Side-chain swaps in a nanobody against a bacterial transcriptional activator domain-containing protein

Target, an Acidobacteriota protein or possibly one domain of it: MVAAILRQVVGRESESQADNALVSAFRSQIVRALGEGRWRFADHFCDKLLAEEPRNLEAWLLKGHLAWRHFHDTQAALNCFQRVVILGGFESSNEYVARARNSLAQLLEQLS

Starting nanobody (VHH): EVQLVESGGGLVQAGGSLRLSCVASGITNDIYVTAWYRQPPGNERDWVATILIGGAEDADSVKGRFTVSRDNAKNTLYLQMNSLEPEDTATYYCWDWEDAIWGQGTLVTVSS

This is the structural model for those sequences.
Amino acid sequence: MVAAILRQVVGRESESQADNALVSAFRSQIVRALGEGRWRFADHFCDKLLAEEPRNLEAWLLKGHLAWRHFHDTQAALNCFQRVVILGGFESSNEYVARARNSLAQLLEQLS
Amino acid sequence: EVQLVESGGGLVQAGGSLRLSCVASGITNDIYVTAWYRQPPGNERDWVATILIGGAEDADSVKGRFTVSRDNAKNTLYLQMNSLEPEDTATYYCWDWEDAIWGQGTLVTVSS
């Protein structure tokens, strides 16, 4: 049992290193696009990052804020913030999850 | 209404240090994603540094010399600038990309 687990972990490391480098490059593009006010470019690079790392909480949280504040698409924002909570665990102390819960609460209050 | 106010700029000799502050007021959340930019005289506004939940990212031109930090209890973003050079002369702005708001800027002049 232990030996089988160790063998699977070793196989994943080399693929993970390549994905991390690509994810880091996309994250830098997101930061630059946000700084230049290019909201659609920032959203585009979030999508590229998520294609490589679908569970990336930061990218989902950023997409939620873009949809909410810049695209004025409340449903897309709700979906993104809910994705952060689902992926990170709804009772998690993770800061990304905590901020997504706060954003969800604000959005739901606005809708009521 | 959200407002950002920068302070701490001034005249400093090359090799010196300054600490800039950006105080946010009227925000509905704690400061989440904030950044520093600078506009050298006669040039475009350039990205300096961003602080996200996952850590800070700096532009290559300031790497190792500038440190961005955040104090959420005071809704304040800081930029610690060390080893200043004449090419760091610029008006420095903080920016809240969630609300797409710029501060009014604080001038930093570095003399040789």

The site lay on target helices, taking in R27, S28, V31, R32, L34, G35, E36, W39, E58, L61, L62, H65, R69, Y96, A98, R99 and N102. Numbering is sequential along each chain, not by an antibody scheme. All structures and binding outcomes here were computed, and none was measured. Each variant was made from, and compared with, the incumbent, the best design up to then.

Variant 1. Y32R/L52I/E98D changed one residue in each CDR. Y32 had rested against target L61, H65 and R99, L52 had grazed target R27, V31 and E58, and E98 had met target H65. Predicted binding was reduced, and no reliable complex emerged. An arginine facing target R99 may have been repelled, though any of the swaps could have been responsible.

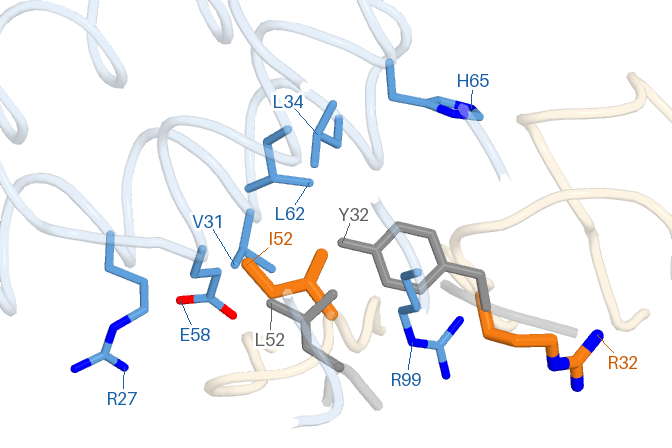
L52I and Y32R near target V31, E58, H65 and R99, with old side chains gray, new ones orange and target residues blue. Here and below, any dashes link polar atoms that lie close in one sampled model; the description keeps to bonds found in a majority of the models.

Variant 2. W95L replaced a CDR3 tryptophan that lay against target W39. Predicted binding was essentially unchanged. The leucine made no lasting contact, while binder D60 gained a salt bridge to target R32 and binder E57 lost one to target R27. The tryptophan pairing seemed dispensable.

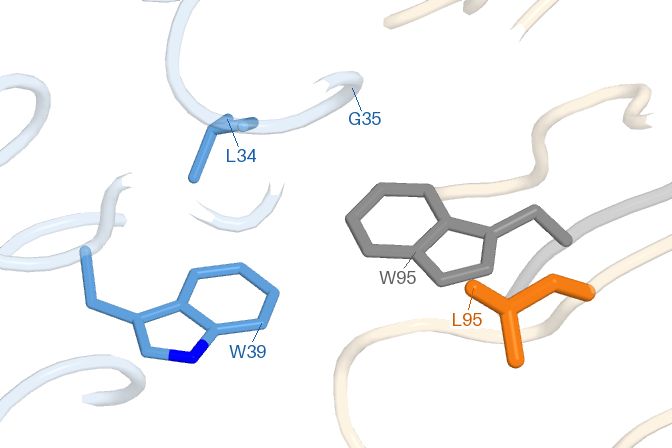
W95L beside target L34, G35 and W39.

Variant 3. D99W enlarged a CDR3 residue that had only brushed target R69. The variant ranked about level. The tryptophan reached target R69 and Q106, and binder E98 paired with target R99, but these additions apparently counted for little.

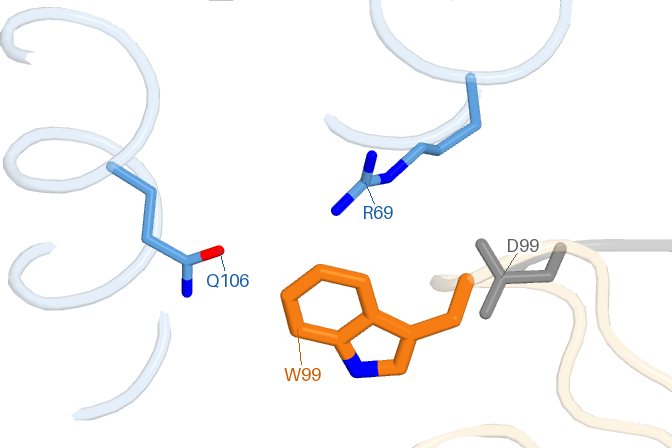
D99W with target R69 and Q106.

Variant 4. Y32F/T50D/I53P/A100L altered the contacts of Y32 with target L61, H65 and R99, of T50 with target V31, and of I53 with target E95, Y96 and R99. A100 had no regular partner. The variant came out behind in the prediction, with its placement uncertain. A charge against valine or a proline constraining CDR2 could each have been costly.

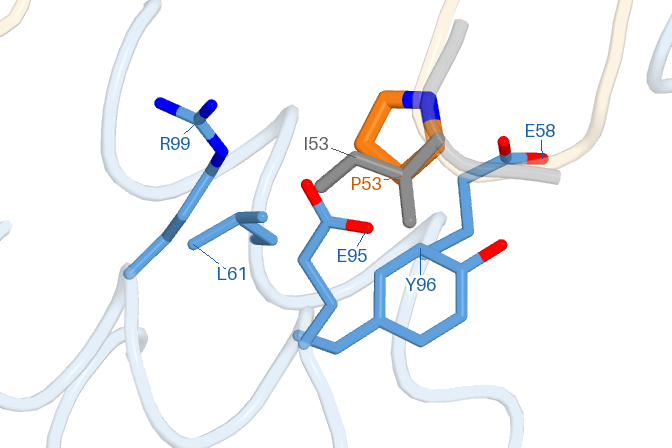
I53P overlaid on the earlier pose, near target E95, Y96 and R99.

Variant 5. Y32E/L52V/E57L/A100V again changed Y32, the lightly engaged L52 and the free A100, along with E57, which formed a salt bridge to target R27. This was a poorer predicted binder, without a dependable pose. Trading an aromatic ring for a charge beside target L61 was one plausible cause among several.

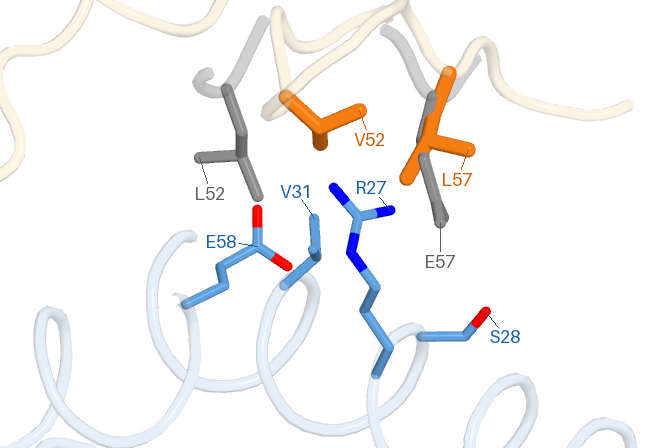
E57L and L52V overlaid on the earlier pose, near target R27, S28, V31 and E58.

Variant 6. D30S removed a CDR1 charge that had skimmed target R99. Predicted affinity held steady. The serine hydrogen-bonded to that arginine through the backbone, suggesting that the acidic side chain was not needed.

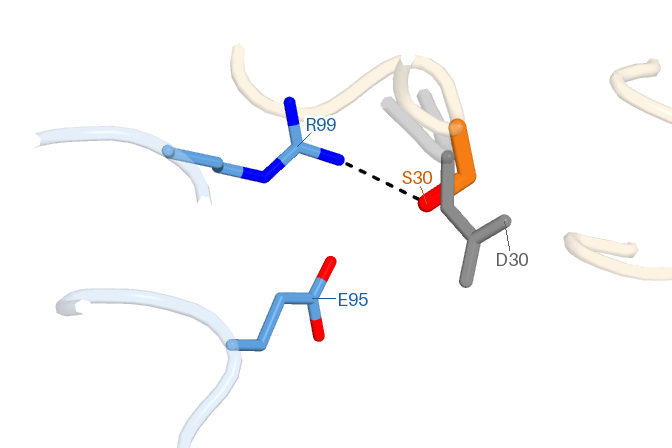
D30S near target E95 and R99, with the old binder overlaid on the new pose.

Variant 7. L52M/W97K/A100T combined two marginal positions with W97 of CDR3, which nestled among target L34, W39, L62 and H65 and made a backbone hydrogen bond to target H70. The variant ranked worse and could not be placed with confidence. Lysine probably suited that largely nonpolar pocket poorly, although it was not tested alone.

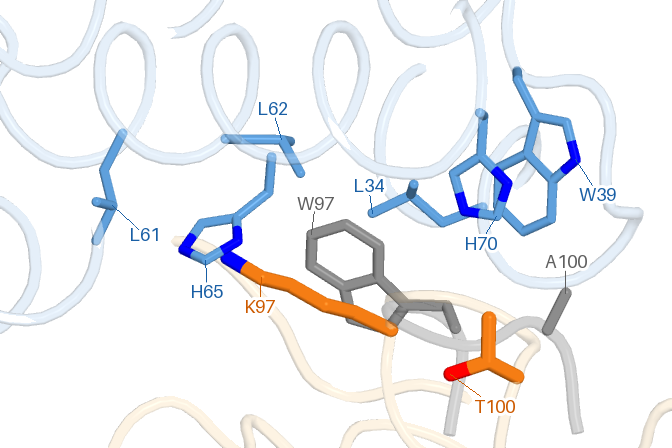
W97K and A100T with target L34, W39, L62, H65 and H70.

Variant 8. N29L made a CDR1 residue nonpolar where it had just reached target Q106. Predicted affinity decreased, and no trustworthy pose remained. So slight a contact did not explain this; the asparagine may have helped shape the loop.

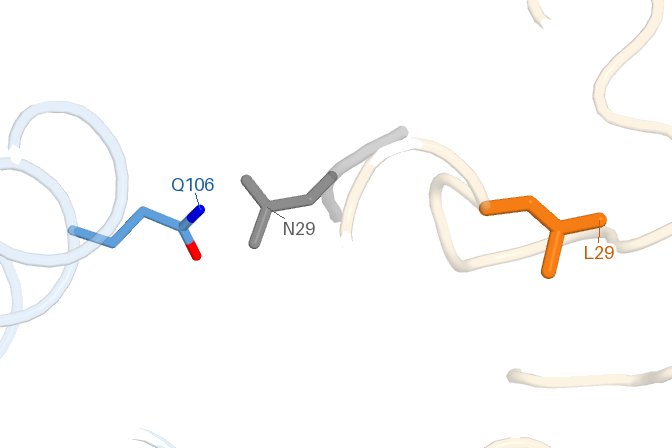
N29L overlaid on the earlier pose, beside target Q106.

Variant 9. T28I/D30E/I53V/W97S changed the unengaged T28, D30 at the edge of target R99, I53 against target E95, Y96 and R99, and W97 in its pocket. Predicted binding was reduced, leaving the complex ill defined. Serine would have left much of the pocket empty, a likely but unisolated cause.

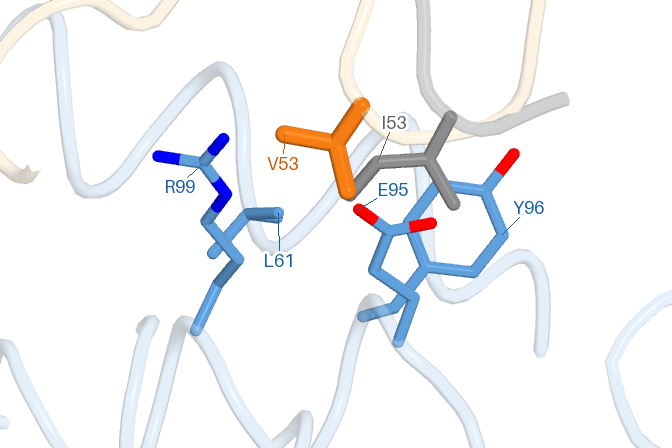
I53V near target L61, E95, Y96 and R99.

Variant 10. D30E/I53M/G54D revisited D30 and I53 and added a side chain at G54, whose backbone hydrogen-bonded to target Y96. The ranking hardly moved. E30 made a backbone hydrogen bond to target R99, and M53 kept target E95 and Y96. D54 bonded to target Y96 but approached the similarly charged target E58, so gains and costs may have cancelled.

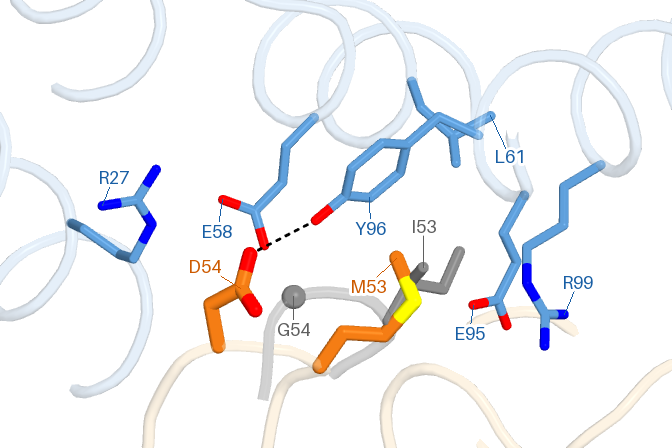
I53M and G54D with target E58, E95, Y96 and R99.

Variant 11. I31V/G54D/E98Y changed I31 and G54, which made backbone hydrogen bonds to target R99 and Y96 respectively, and E98, which touched target H65. The variant finished even in the prediction. Y98 covered target L61 and H65, perhaps offsetting the loss of both bonds and the closeness of D54 to target E58.

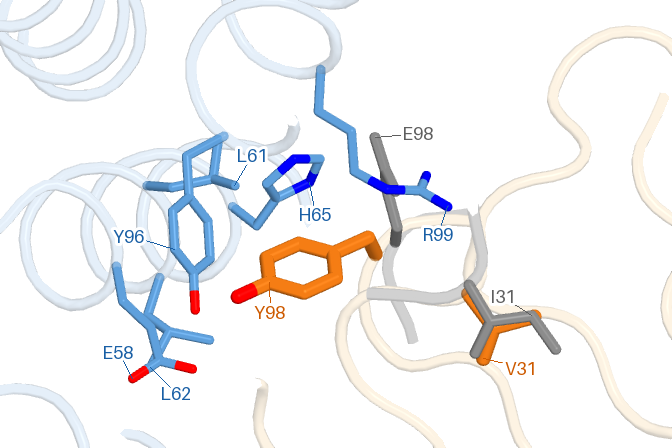
E98Y and I31V near target L61, H65 and R99, with the old binder overlaid on the new pose.

Variant 12. T28R put a long, basic side chain at a CDR1 position with no consistent contact. Predicted binding improved, and this became the incumbent. R28 lay along target R69 despite their shared charge. Binder D30 gained a hydrogen bond to target S103 and binder Y32 one to target E58, while framework Y37 left target G35. The benefit may have come from this resettling more than from the arginine's own contact.

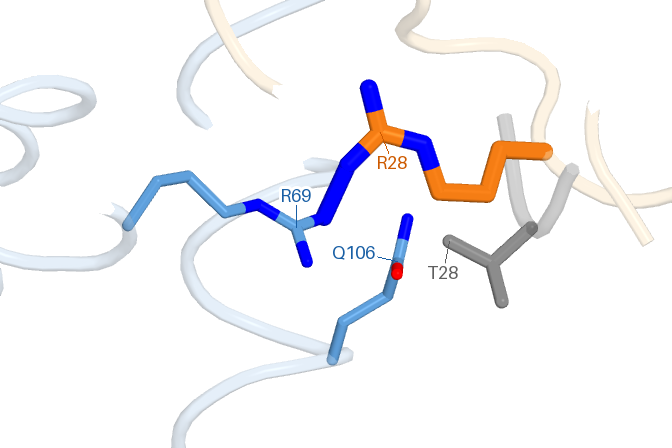
T28R with target R69 and Q106.

Variant 13. L52M changed only the CDR2 leucine, which now touched target L62. It ranked worse than the incumbent. The methionine added target L34, but binder R28 drew back from target R69, and the hydrogen bonds from binder D30 to target S103 and binder W97 to target H70 disappeared. In this setting, the extra reach seemingly disturbed other loops.

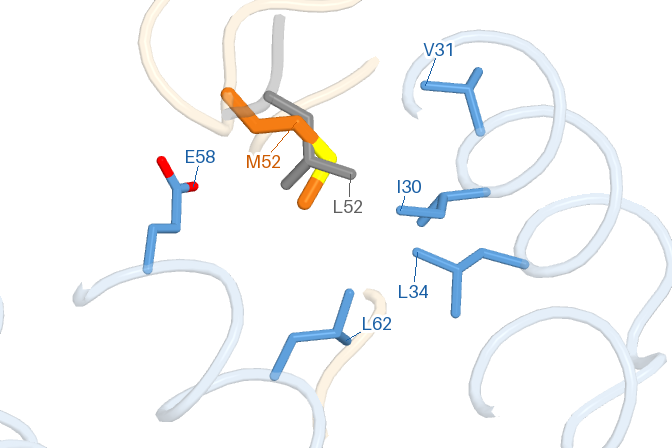
L52M among target V31, L34, E58 and L62.

Variant 14. I31L/Y32W/L52M/W97M changed I31, backbone-bonded to target R99; Y32, against target E58 and R99; L52, against target L62; and W97, in the pocket around target L34, L62 and H65. Predicted affinity increased, and all four swaps were carried forward. The pose shifted. W32 kept the hydrogen bond to target E58 and spread across target L61, L62, H65, Y96 and R99. M97 retained the pocket's core, M52 reached target R27, V31 and E58 as well as L62, and L31 only brushed target R99. The larger ring at 32 plausibly helped, but no swap was isolated. L52M, unfavorable alone, evidently depended on its context.

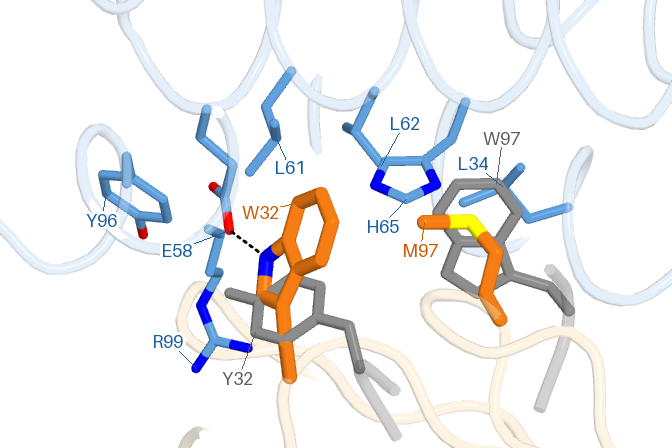
Y32W and W97M with target L34, E58, L61, L62, H65, Y96 and R99.

Variant 15. I53T placed a smaller, polar residue where isoleucine had leaned on target Y96. The result was a better predicted binder and the new incumbent. The threonine only skirted target R27, E58, E95 and Y96, so contacts did not explain the gain. A hydroxyl may have suited these polar surroundings.

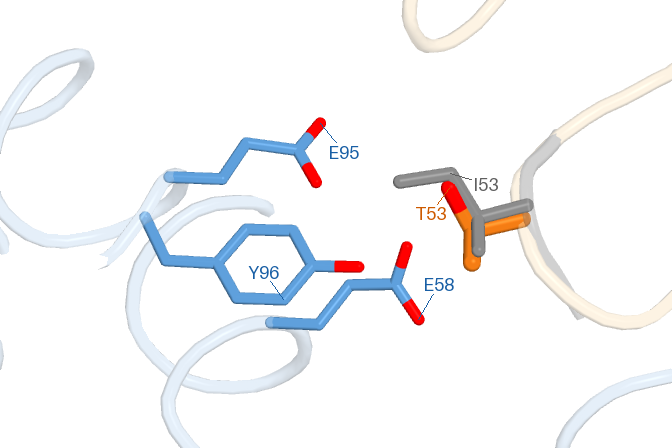
I53T near target E58, E95 and Y96.

Variant 16. T50I/D58L/D99H changed T50, against target V31; D58, backbone-bonded to target R32; and D99, on the fringe of target R69 and Q106. It came out ahead in the prediction, and the swaps were kept. I50 extended over target V31, L34 and G35, L58 preserved the backbone bond, and H99 remained peripheral. Binder T53 also gained a backbone bond to target R27. Fuller nonpolar contact at 50 was a likely contributor, though the swaps came together.

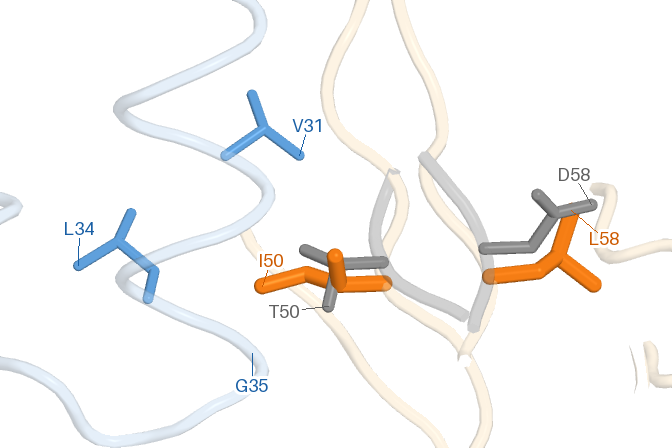
T50I and D58L with target V31, L34 and G35.

Variant 17. I50N put an amide in place of the isoleucine covering target V31, L34 and G35. Predicted affinity decreased sharply. The asparagine still touched target V31 and hydrogen-bonded to its backbone, but gave up L34 and G35. One polar bond apparently could not replace the nonpolar cover.

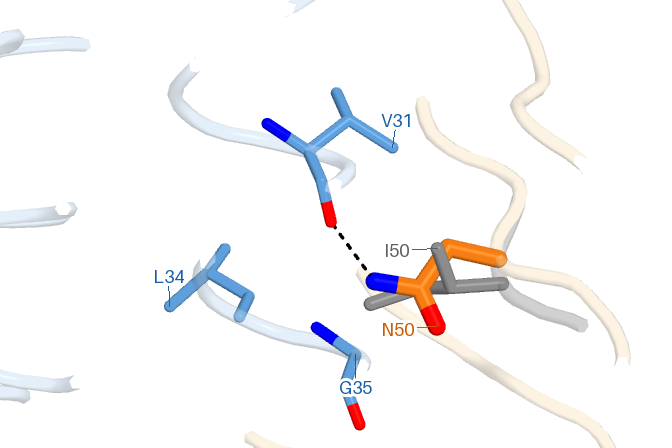
I50N beside target V31, L34 and G35.

The best design was variant 16, which ranked far better than the start and had a confidently predicted interface. It carried T28R/I31L/Y32W/T50I/L52M/I53T/D58L/W97M/D99H.

Final sequence: EVQLVESGGGLVQAGGSLRLSCVASGIRNDLWVTAWYRQPPGNERDWVAIIMTGGAELADSVKGRFTVSRDNAKNTLYLQMNSLEPEDTATYYCWDMEHAIWGQGTLVTVSS

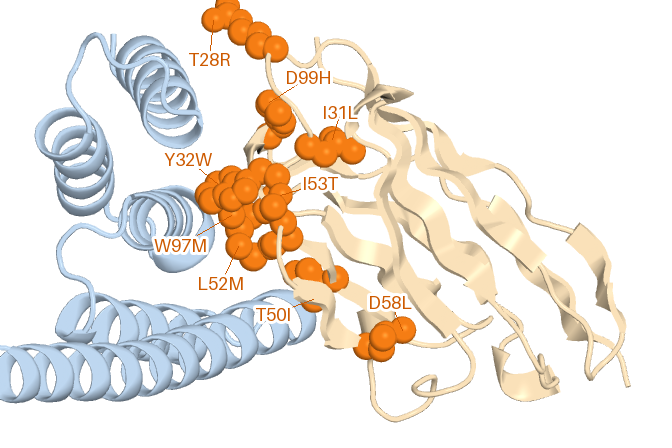
The final complex, with the target pale blue, the binder pale orange and side chains that differ from the start as orange spheres.

The predictions favored a binder with a nonpolar core and a polar rim. At binder position 50 they favored isoleucine over target V31, L34 and G35. At 32 they favored a large aromatic that could span target L61, L62, H65, Y96 and R99 while hydrogen-bonding to target E58. Position 97 accepted a sizeable hydrophobe, methionine or tryptophan, against target L34, L62 and H65. Arginine at 28, finally bonded to target N102, and threonine at 53 each improved predicted binding as single swaps. Around the final core, binder E57 and D60 formed salt bridges with target R32, binder E98 formed one with target R99, and framework Y37 and W47 met target G35. Positions 30, 95 and 99 looked tolerant.

The predictions argued against asparagine at 50, leucine at 29, and methionine at 52 without accompanying changes. Charges at 32 or 50, and lysine or serine at 97, also looked worth avoiding, though they appeared only in combination with other swaps.